Client: The target is 5-carboxymethyl-2-hydroxymuconate isomerase from Gammaproteobacteria.

Target sequence: MPHFILEHSGNLTNESLDLDGLFARLIDEAVGTGIFPLAGIRCRAHNCEYFRVADGTATFGFVHLHVRIGSGRSEEQKASAAKVLFSVLTEHLAALYESQGLAISFELSELPVHKFNHNNLRDYLAK

Starting minibinder: SAEDEYLSADDLDDDDNAPAGRRRPAMSPREYRYTIRMFKRYMRRHAPSLSDEEHFQIFYSLLRQPYAGYENEEEVRRAWRAIQ

Backbone model:
């Protein structure tokens, strides 16, 4: 069950981020790797109302994407997926990055062994 | 079932719906179309020197690998051919 969890500084607007477009591009690239099942992907974003970046310059912002996956993928598959997903993130934010101070970061981790999933999206995808 | 709610599962798809040591759960026609379209787009960008048949074989191998069985290859190939 891949979770795509984006956190961003509160000084970045949805207009500048285009989160709907970003998540669509991330899902499409992830599915394209062949190791992310469409029916298992959930994306969300958290707007960090309180934030401080570096010295507190008000125009400095951040975007951090954390992708959390189940086991069963090789280290090579994870490294390759992380690289292509980070490229989607940086390409999507390229204009914003060139217009202001922006820290962009990414991590991919495995979910711990004590996890549960109860998901019927594949049934509804059968329409 | 209640067991499905309390048990953890690791997989590359619907975690708790995949039997351990079994073939991957079948994708619906809608999911197949989406997955094939995105996989083809990815392979055209990142492995353009491989043939369409080589792309298909990689795709099919990813569907089978966790379950040590087979999907109906002819059915998967039919879905593959139907997607641009």
């Amino acid at each position: 069950m891949p979770h795509f969890i984006l956190e961003h500084s509160g000084n970045l607007t949805n207009e500048s981020l285009d989160l709907d477009g970003l998540f669509a591009r991330l899902i499409d690239e992830a599915v394209g790797t062949g190791i992310f099942p469409l029916a298992g992907i959930r994306c969300r974003a958290h707007n960090c109302e309180y934030f401080r970046v570096a010295d507190g310059t008000a125009t400095f912002g951040f975007v951090h994407l954390h992708v959390r996956i189940g086991s069963g993928r090789s280290e090579e598959q994870k490294a390759s997926a992380a690289k292509v997903l980070f490229s989607v993130l940086t390409e999507h934010l390229a204009a914003l990055y060139e217009s202001q101070g922006l820290a962009i970061s990414f991590e991919l981790s495995e979910l711990p062994v004590h996890k549960f999933n109860h998901n019927n999206l594949r049934d509804y995808l059968a329409k | 079932s209640a067991e499905d709610e309390y048990l953890s599962a690791d997989d590359l798809d619907d975690d708790d719906n995949a039997p351990a040591g079994r073939r991957r759960p079948a994708m619906s026609p809608r999911e197949y179309r989406y997955t094939i379209r995105m996989f083809k787009r990815y392979m055209r960008r990142h492995a353009p020197s491989l043939s369409d048949e080589e792309h298909f074989q990689i795709f099919y191998s990813l569907l089978r690998q966790p379950y040590a069985g087979y999907e109906n290859e002819e059915e998967v190939r039919r879905a593959w051919r139907a997607i641009q």

Consultant: Every structure and outcome here is a computational prediction, not a laboratory measurement.

Client: Binder D10, in helix 1, hydrogen-bonds to target S71 and forms a salt bridge with K115. How does D10→E rate: helpful, harmful or neutral?

Consultant: Neutral, as predicted. The binder shifts and E10 rests against target G72, while binder D16 gains contacts with target M1 and N117. These may offset the lost bonds. The starting design remains the current lead.

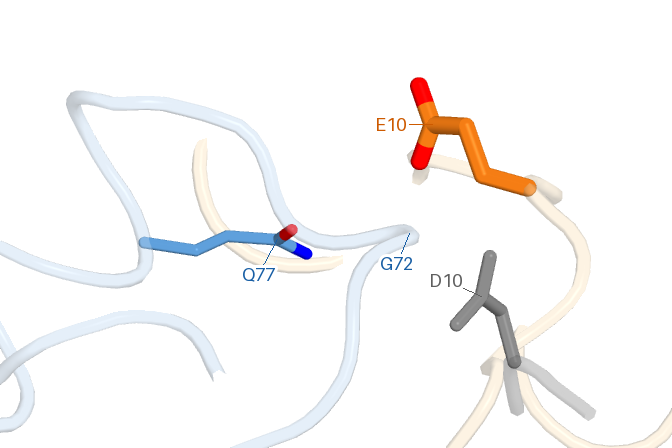
D10→E near target G72 and Q77, with the old binder overlaid on the new pose, the old side chain gray, the new one orange and target residues blue. Dashes in these pictures mark polar contacts in a single prediction; a bond that most other predictions lack is treated as absent in the text.

Client: Binder loop residue S28 hydrogen-bonds to the backbone of target L125 and touches A126. What is the impact of S28→N?

Consultant: Predicted binding strength is essentially unaffected. In a shifted pose, N28 bonds to the backbones of target R122 and L125. The amide reaches further, apparently for little gain, so the current lead stands.

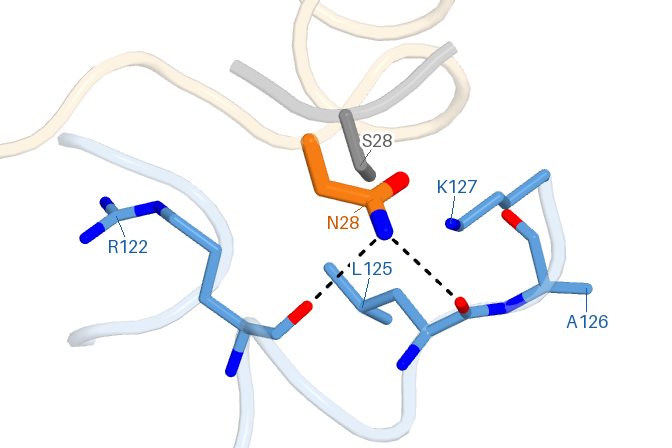
S28→N beside target R122, L125, A126 and K127.

Client: Binder loop residue D16 bonds to the backbone of target N117, and binder M38, in helix 2, lies against target D28 and V31. How is binding affected by D16→R with M38→D?

Consultant: Very negatively, in the prediction, and no reliable bound arrangement emerges. Aspartate at 38 would replace hydrophobic packing with a negative charge beside target D28. That is a plausible cause, though either mutation could be responsible.

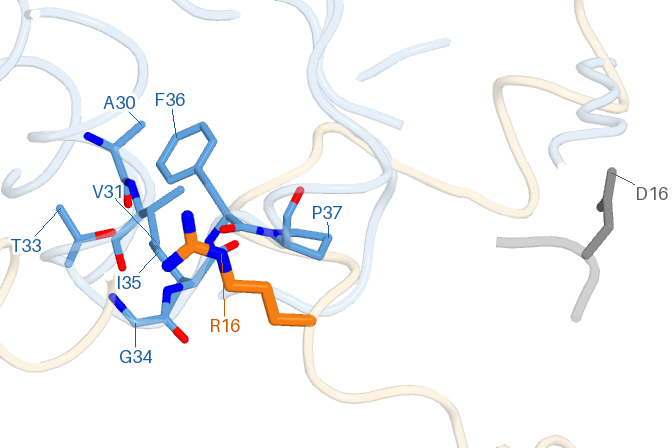
D16→R overlaid on the earlier pose, with target V31, G34, I35 and P37 among the residues drawn.

Client: Binder loop residue N17 has no steady contact, while M38 meets target D28 and V31. With N17→L and M38→Y, is binding tightened or loosened?

Consultant: Greatly loosened, by the look of the prediction, which cannot place the binder with confidence. A rigid ring may not fit where flexible methionine does, but the loop mutation cannot be excluded.

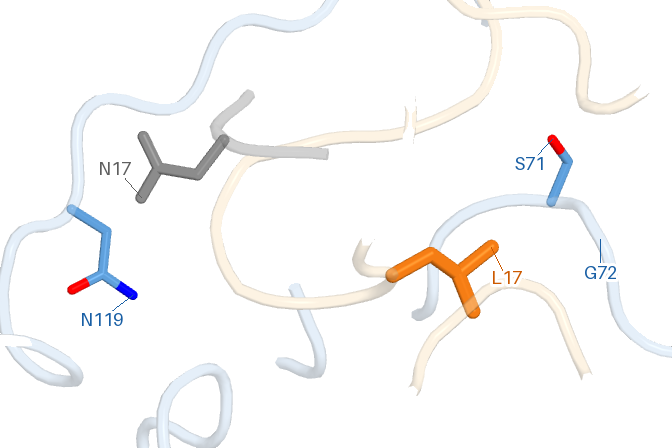
N17→L overlaid on the earlier pose, with target S71, G72 and N119.

Client: In binder helix 2, R30 leans on target L125 and R45 forms a salt bridge with target E29. Does R30→Q with R45→E strengthen binding?

Consultant: No, predicted binding stays about the same, and neither is kept. Q30 bonds to the backbone of target K127, E45 sits near the like-charged E29, and binder D11 meets target G70. The salt bridge seems dispensable, unless the new contacts mask its loss.

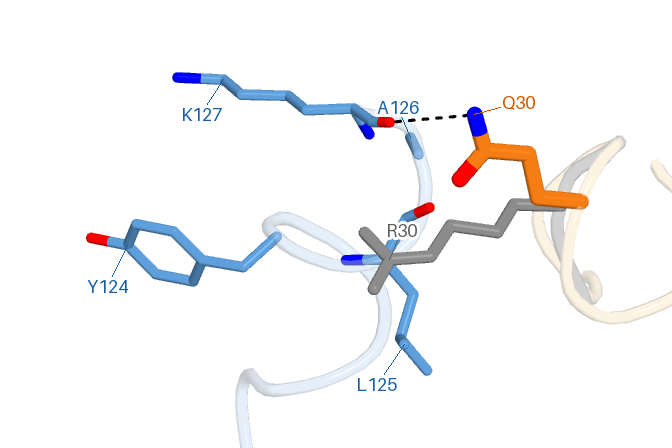
R30→Q beside target Y124, L125, A126 and K127.

Client: Binder loop residue D15 bonds to the backbone of target M1. Binder Y34, in helix 2, hydrogen-bonds to target D28 and covers V31 and L38. Would D15→Y with Y34→K be a step backward?

Consultant: Yes, predicted binding worsens sharply, leaving no trustworthy pose. Lysine probably cannot replace a ring that covers hydrophobic residues while offering a hydroxyl, although D15→Y may share the blame.

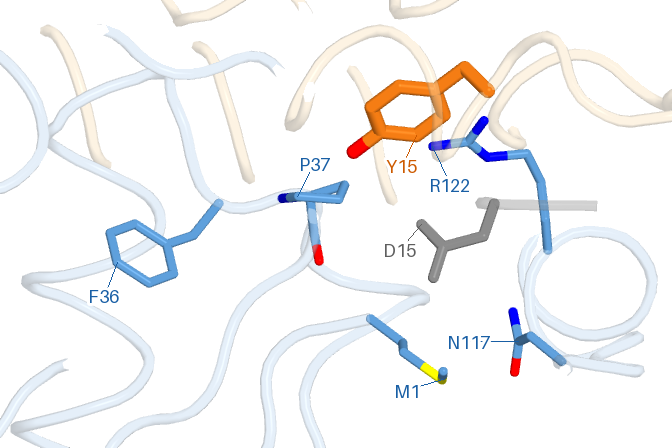
D15→Y overlaid on the earlier pose, with target M1, F36, P37, N117 and R122.

Client: Binder loop residue E5 has no lasting contact, and D13, in helix 1, pairs with target R122. How would you rate E5→M with D13→E?

Consultant: Neutral in the model. M5 only grazes target G72 and R73. E13 forms a salt bridge with target R42, bonds to N117 and N119, and touches A39 and G40. This looks like an even exchange of partners, and the current lead is unchanged.

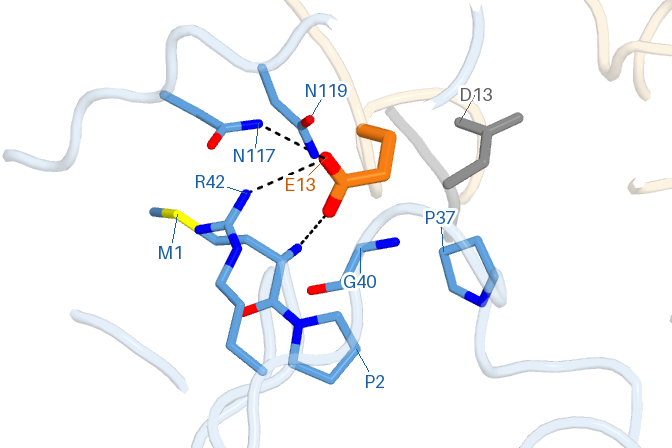
D13→E with target residues including G40, R42, N117 and N119.

Client: Binder S28 contacts target L125 and A126, and binder R30 also rests on L125. What does S28→N with R30→Y do to binding strength?

Consultant: Predicted binding strength increases, and this variant becomes the current lead. The pose shifts, N28 bonds to the backbone of target R122, and Y30 lies across L125 and A126. Since S28→N alone is neutral, tyrosine probably makes the difference, perhaps with help from N28. Its flat ring should suit that nonpolar patch.

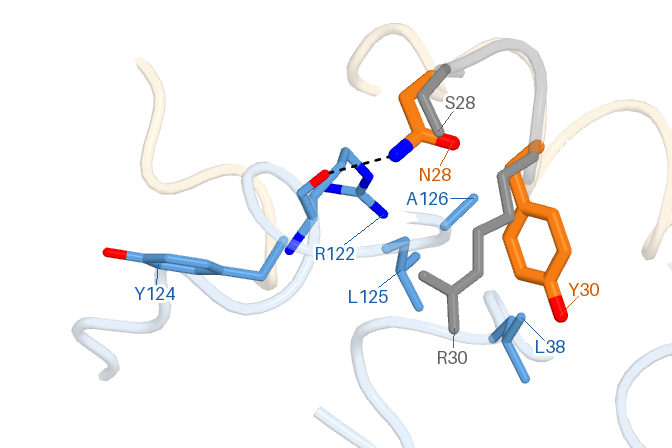
S28→N and R30→Y with target L38, R122, Y124, L125 and A126.

Client: Binder Y42, in helix 2, spans target E29, G32, T33 and V84. How does Y42→Q affect the current lead?

Consultant: Predicted binding suffers badly. Q42 hydrogen-bonds to E29 and still touches G32 and T33, but misses V84. The binder shifts, and its H46 loses a bond to target E29. New polar bonds seemingly cannot replace the ring's broad packing.

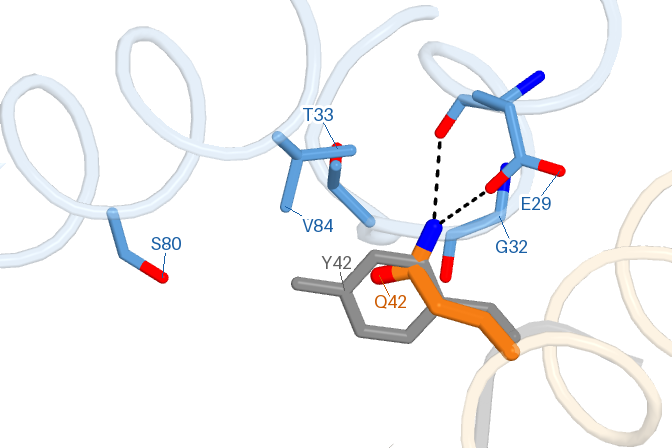
Y42→Q with target E29, G32, T33, S80 and V84.

Client: Binder Y30 covers target L125 and A126, and binder M38 sits against target D28 and V31. Do Y30→L and M38→L tighten or loosen binding?

Consultant: They loosen it greatly, going by the prediction, with no dependable placement of the binder. Leucine is hydrophobic too, so shape or reach probably matters at one or both positions.

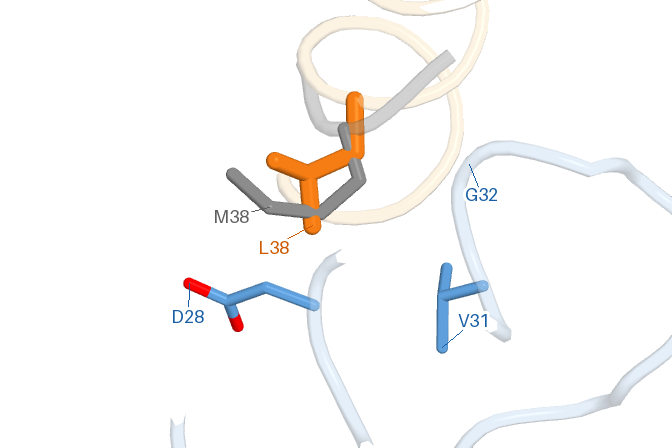
M38→L with target D28, V31 and G32.

Client: Does replacing that same ring over target L125 and A126, with Y30→W alone, strengthen binding?

Consultant: No, computed binding is much the same. In a shifted pose, W30 keeps those contacts, adds target L38 and K127, and bonds to the K127 backbone. Tyrosine may already cover the useful surface, and it stays.

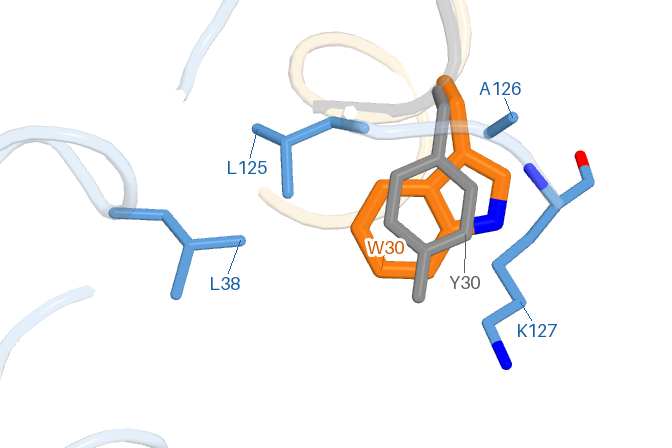
Y30→W with target L38, L125, A126 and K127.

Client: Binder D11, in helix 1, has no steady partner. Binder E31, in helix 2, touches target L38 and L125, bonds to the A39 backbone and forms a salt bridge with R122. Would D11→Y with E31→V set the design back?

Consultant: Yes, predicted binding is far worse, and no convincing complex forms. Valine lacks glutamate's reach and charge, making E31→V the likelier cause, though it is not isolated.

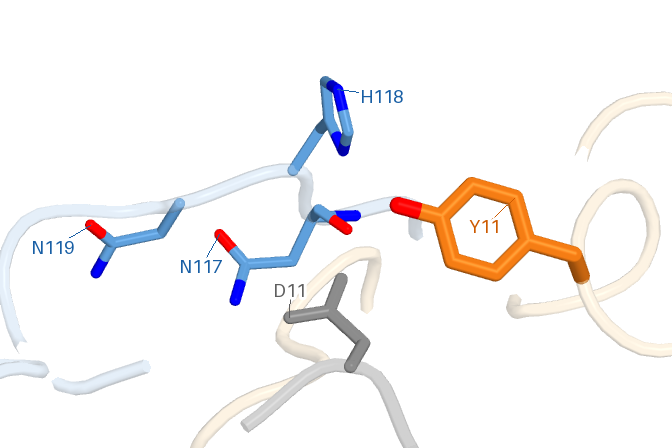
D11→Y overlaid on the earlier pose, with target N117, H118 and N119.

Client: Binder D11 lacks a steady contact, and binder loop residue R24 sits near the like-charged target R73. Does D11→L with R24→Q help, hurt or neither?

Consultant: Neither, according to the prediction. The new side chains find no lasting partners, the pose shifts, and binder N28 stops packing against target R122. Removing the possible repulsion seems to buy little, so the current lead stays.

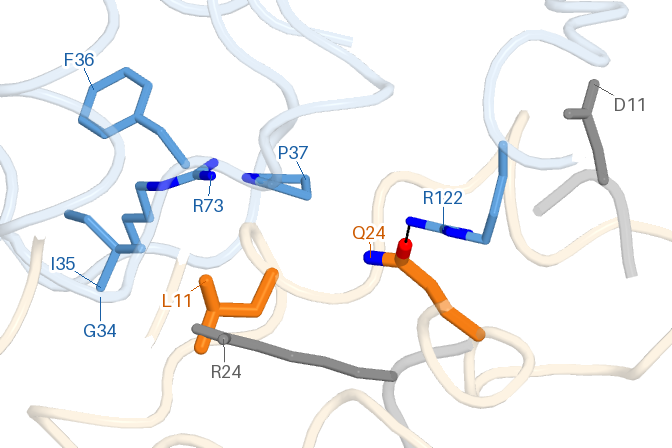
D11→L and R24→Q, with the old binder overlaid on the new pose and target residues including P37, R73 and R122.

Client: Binder P66, in helix 3, makes no consistent target contact. What is the impact of P66→Q?

Consultant: Predicted binding strength increases greatly, making this variant the current lead. Q66 hydrogen-bonds to the backbone of target G34. As the binder shifts, its F39 also meets G34 and its R24 meets target P37. Glycine leaves its backbone accessible to an amide, and removing proline may also ease the helix, so both effects could contribute.

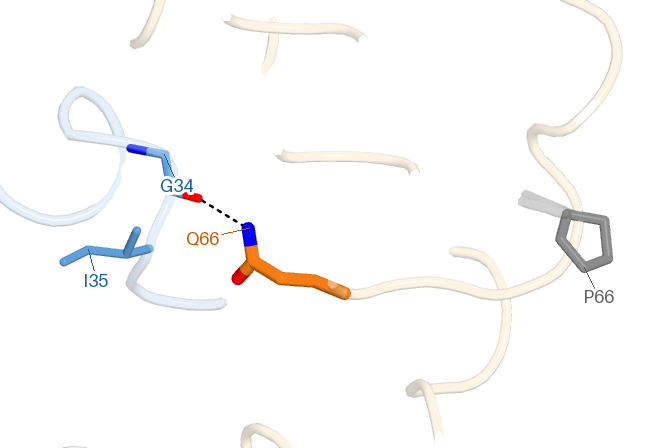
P66→Q with target G34 and I35, the old binder overlaid on the new pose.

Client: Binder Y42 still spans target E29, G32, T33 and V84. How is binding affected by Y42→I?

Consultant: Very negatively, as modelled. I42 touches only E29 and G32. Binder H46 loses its bond to target E29, and binder E31 leaves target L38. A new salt bridge from binder D15 to target R73 does not rescue it. Isoleucine is probably too short to cover this patch.

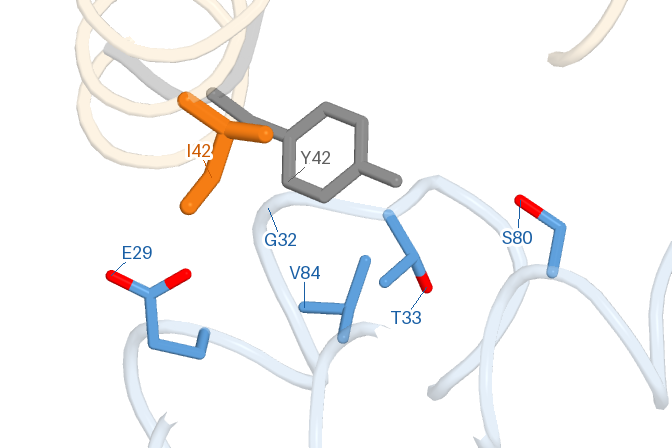
Y42→I with target E29, G32, T33, S80 and V84.

Client: Binder R24 rests on target P37 near R73, and binder Y42 covers that same patch from target E29 to V84. With R24→Y and Y42→T, is binding tighter or looser?

Consultant: Much looser, judging by the prediction. The pose shifts and Y24 keeps the P37 contact. T42 bonds to target E29 and touches G32 but misses T33 and V84, and binder H46 again loses its bond. The other replacements of Y42 point to the missing ring, although R24→Y may contribute.

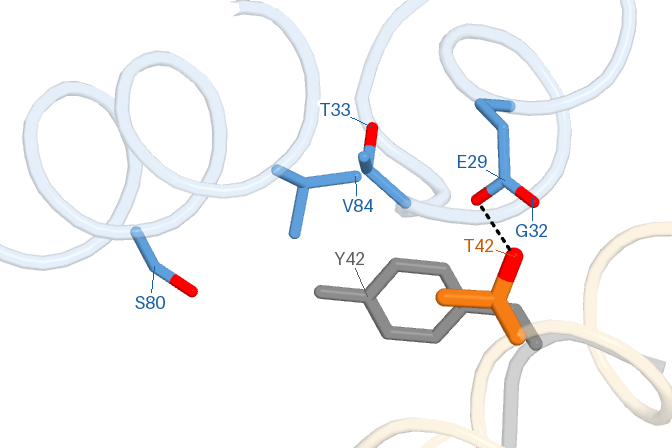
Y42→T with target E29, G32, T33, S80 and V84.

Client: Which design comes out best overall?

Consultant: The one carrying S28→N, R30→Y and P66→Q. It is predicted to bind far better than the start, with a confidently modelled interface.

Final sequence: SAEDEYLSADDLDDDDNAPAGRRRPAMNPYEYRYTIRMFKRYMRRHAPSLSDEEHFQIFYSLLRQQYAGYENEEEVRRAWRAIQ

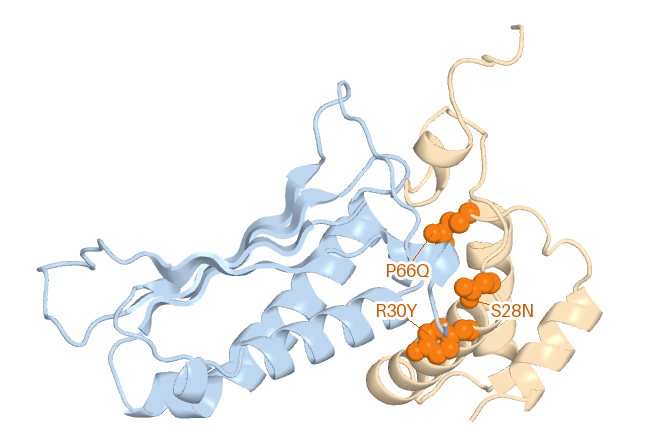
The whole final complex, with the target pale blue, the binder pale orange and side chains that differ from the start as orange spheres.

Client: What does this target want from a binder?

Consultant: The predictions favor an interface carried by binder helix 2, lying across target D28 to L38 and reaching R122 to A126. The clearest preference is tyrosine at binder position 42, covering target G32 and T33 and extending to V84. Every smaller replacement tried loses V84 and the bond from binder H46 to target E29.

They also favor an aromatic ring at binder position 30 over target L125 and A126, seen alongside N28, with tryptophan no better than tyrosine. At binder position 66, they favor glutamine reaching the backbone of target G34.

On less direct evidence, since these are only mutated in pairs, they favor keeping binder E31 for its salt bridge to target R122, binder Y34 for target D28 and L38, and the flexible binder M38 against target V31.

The predictions argue against shrinking binder Y42, and suggest caution over charge, rings or branching at 38. Rearranging charged contacts at binder positions 10, 13 and 45 brings no predicted gain in these variants, so added contacts alone are a poor guide to improvement.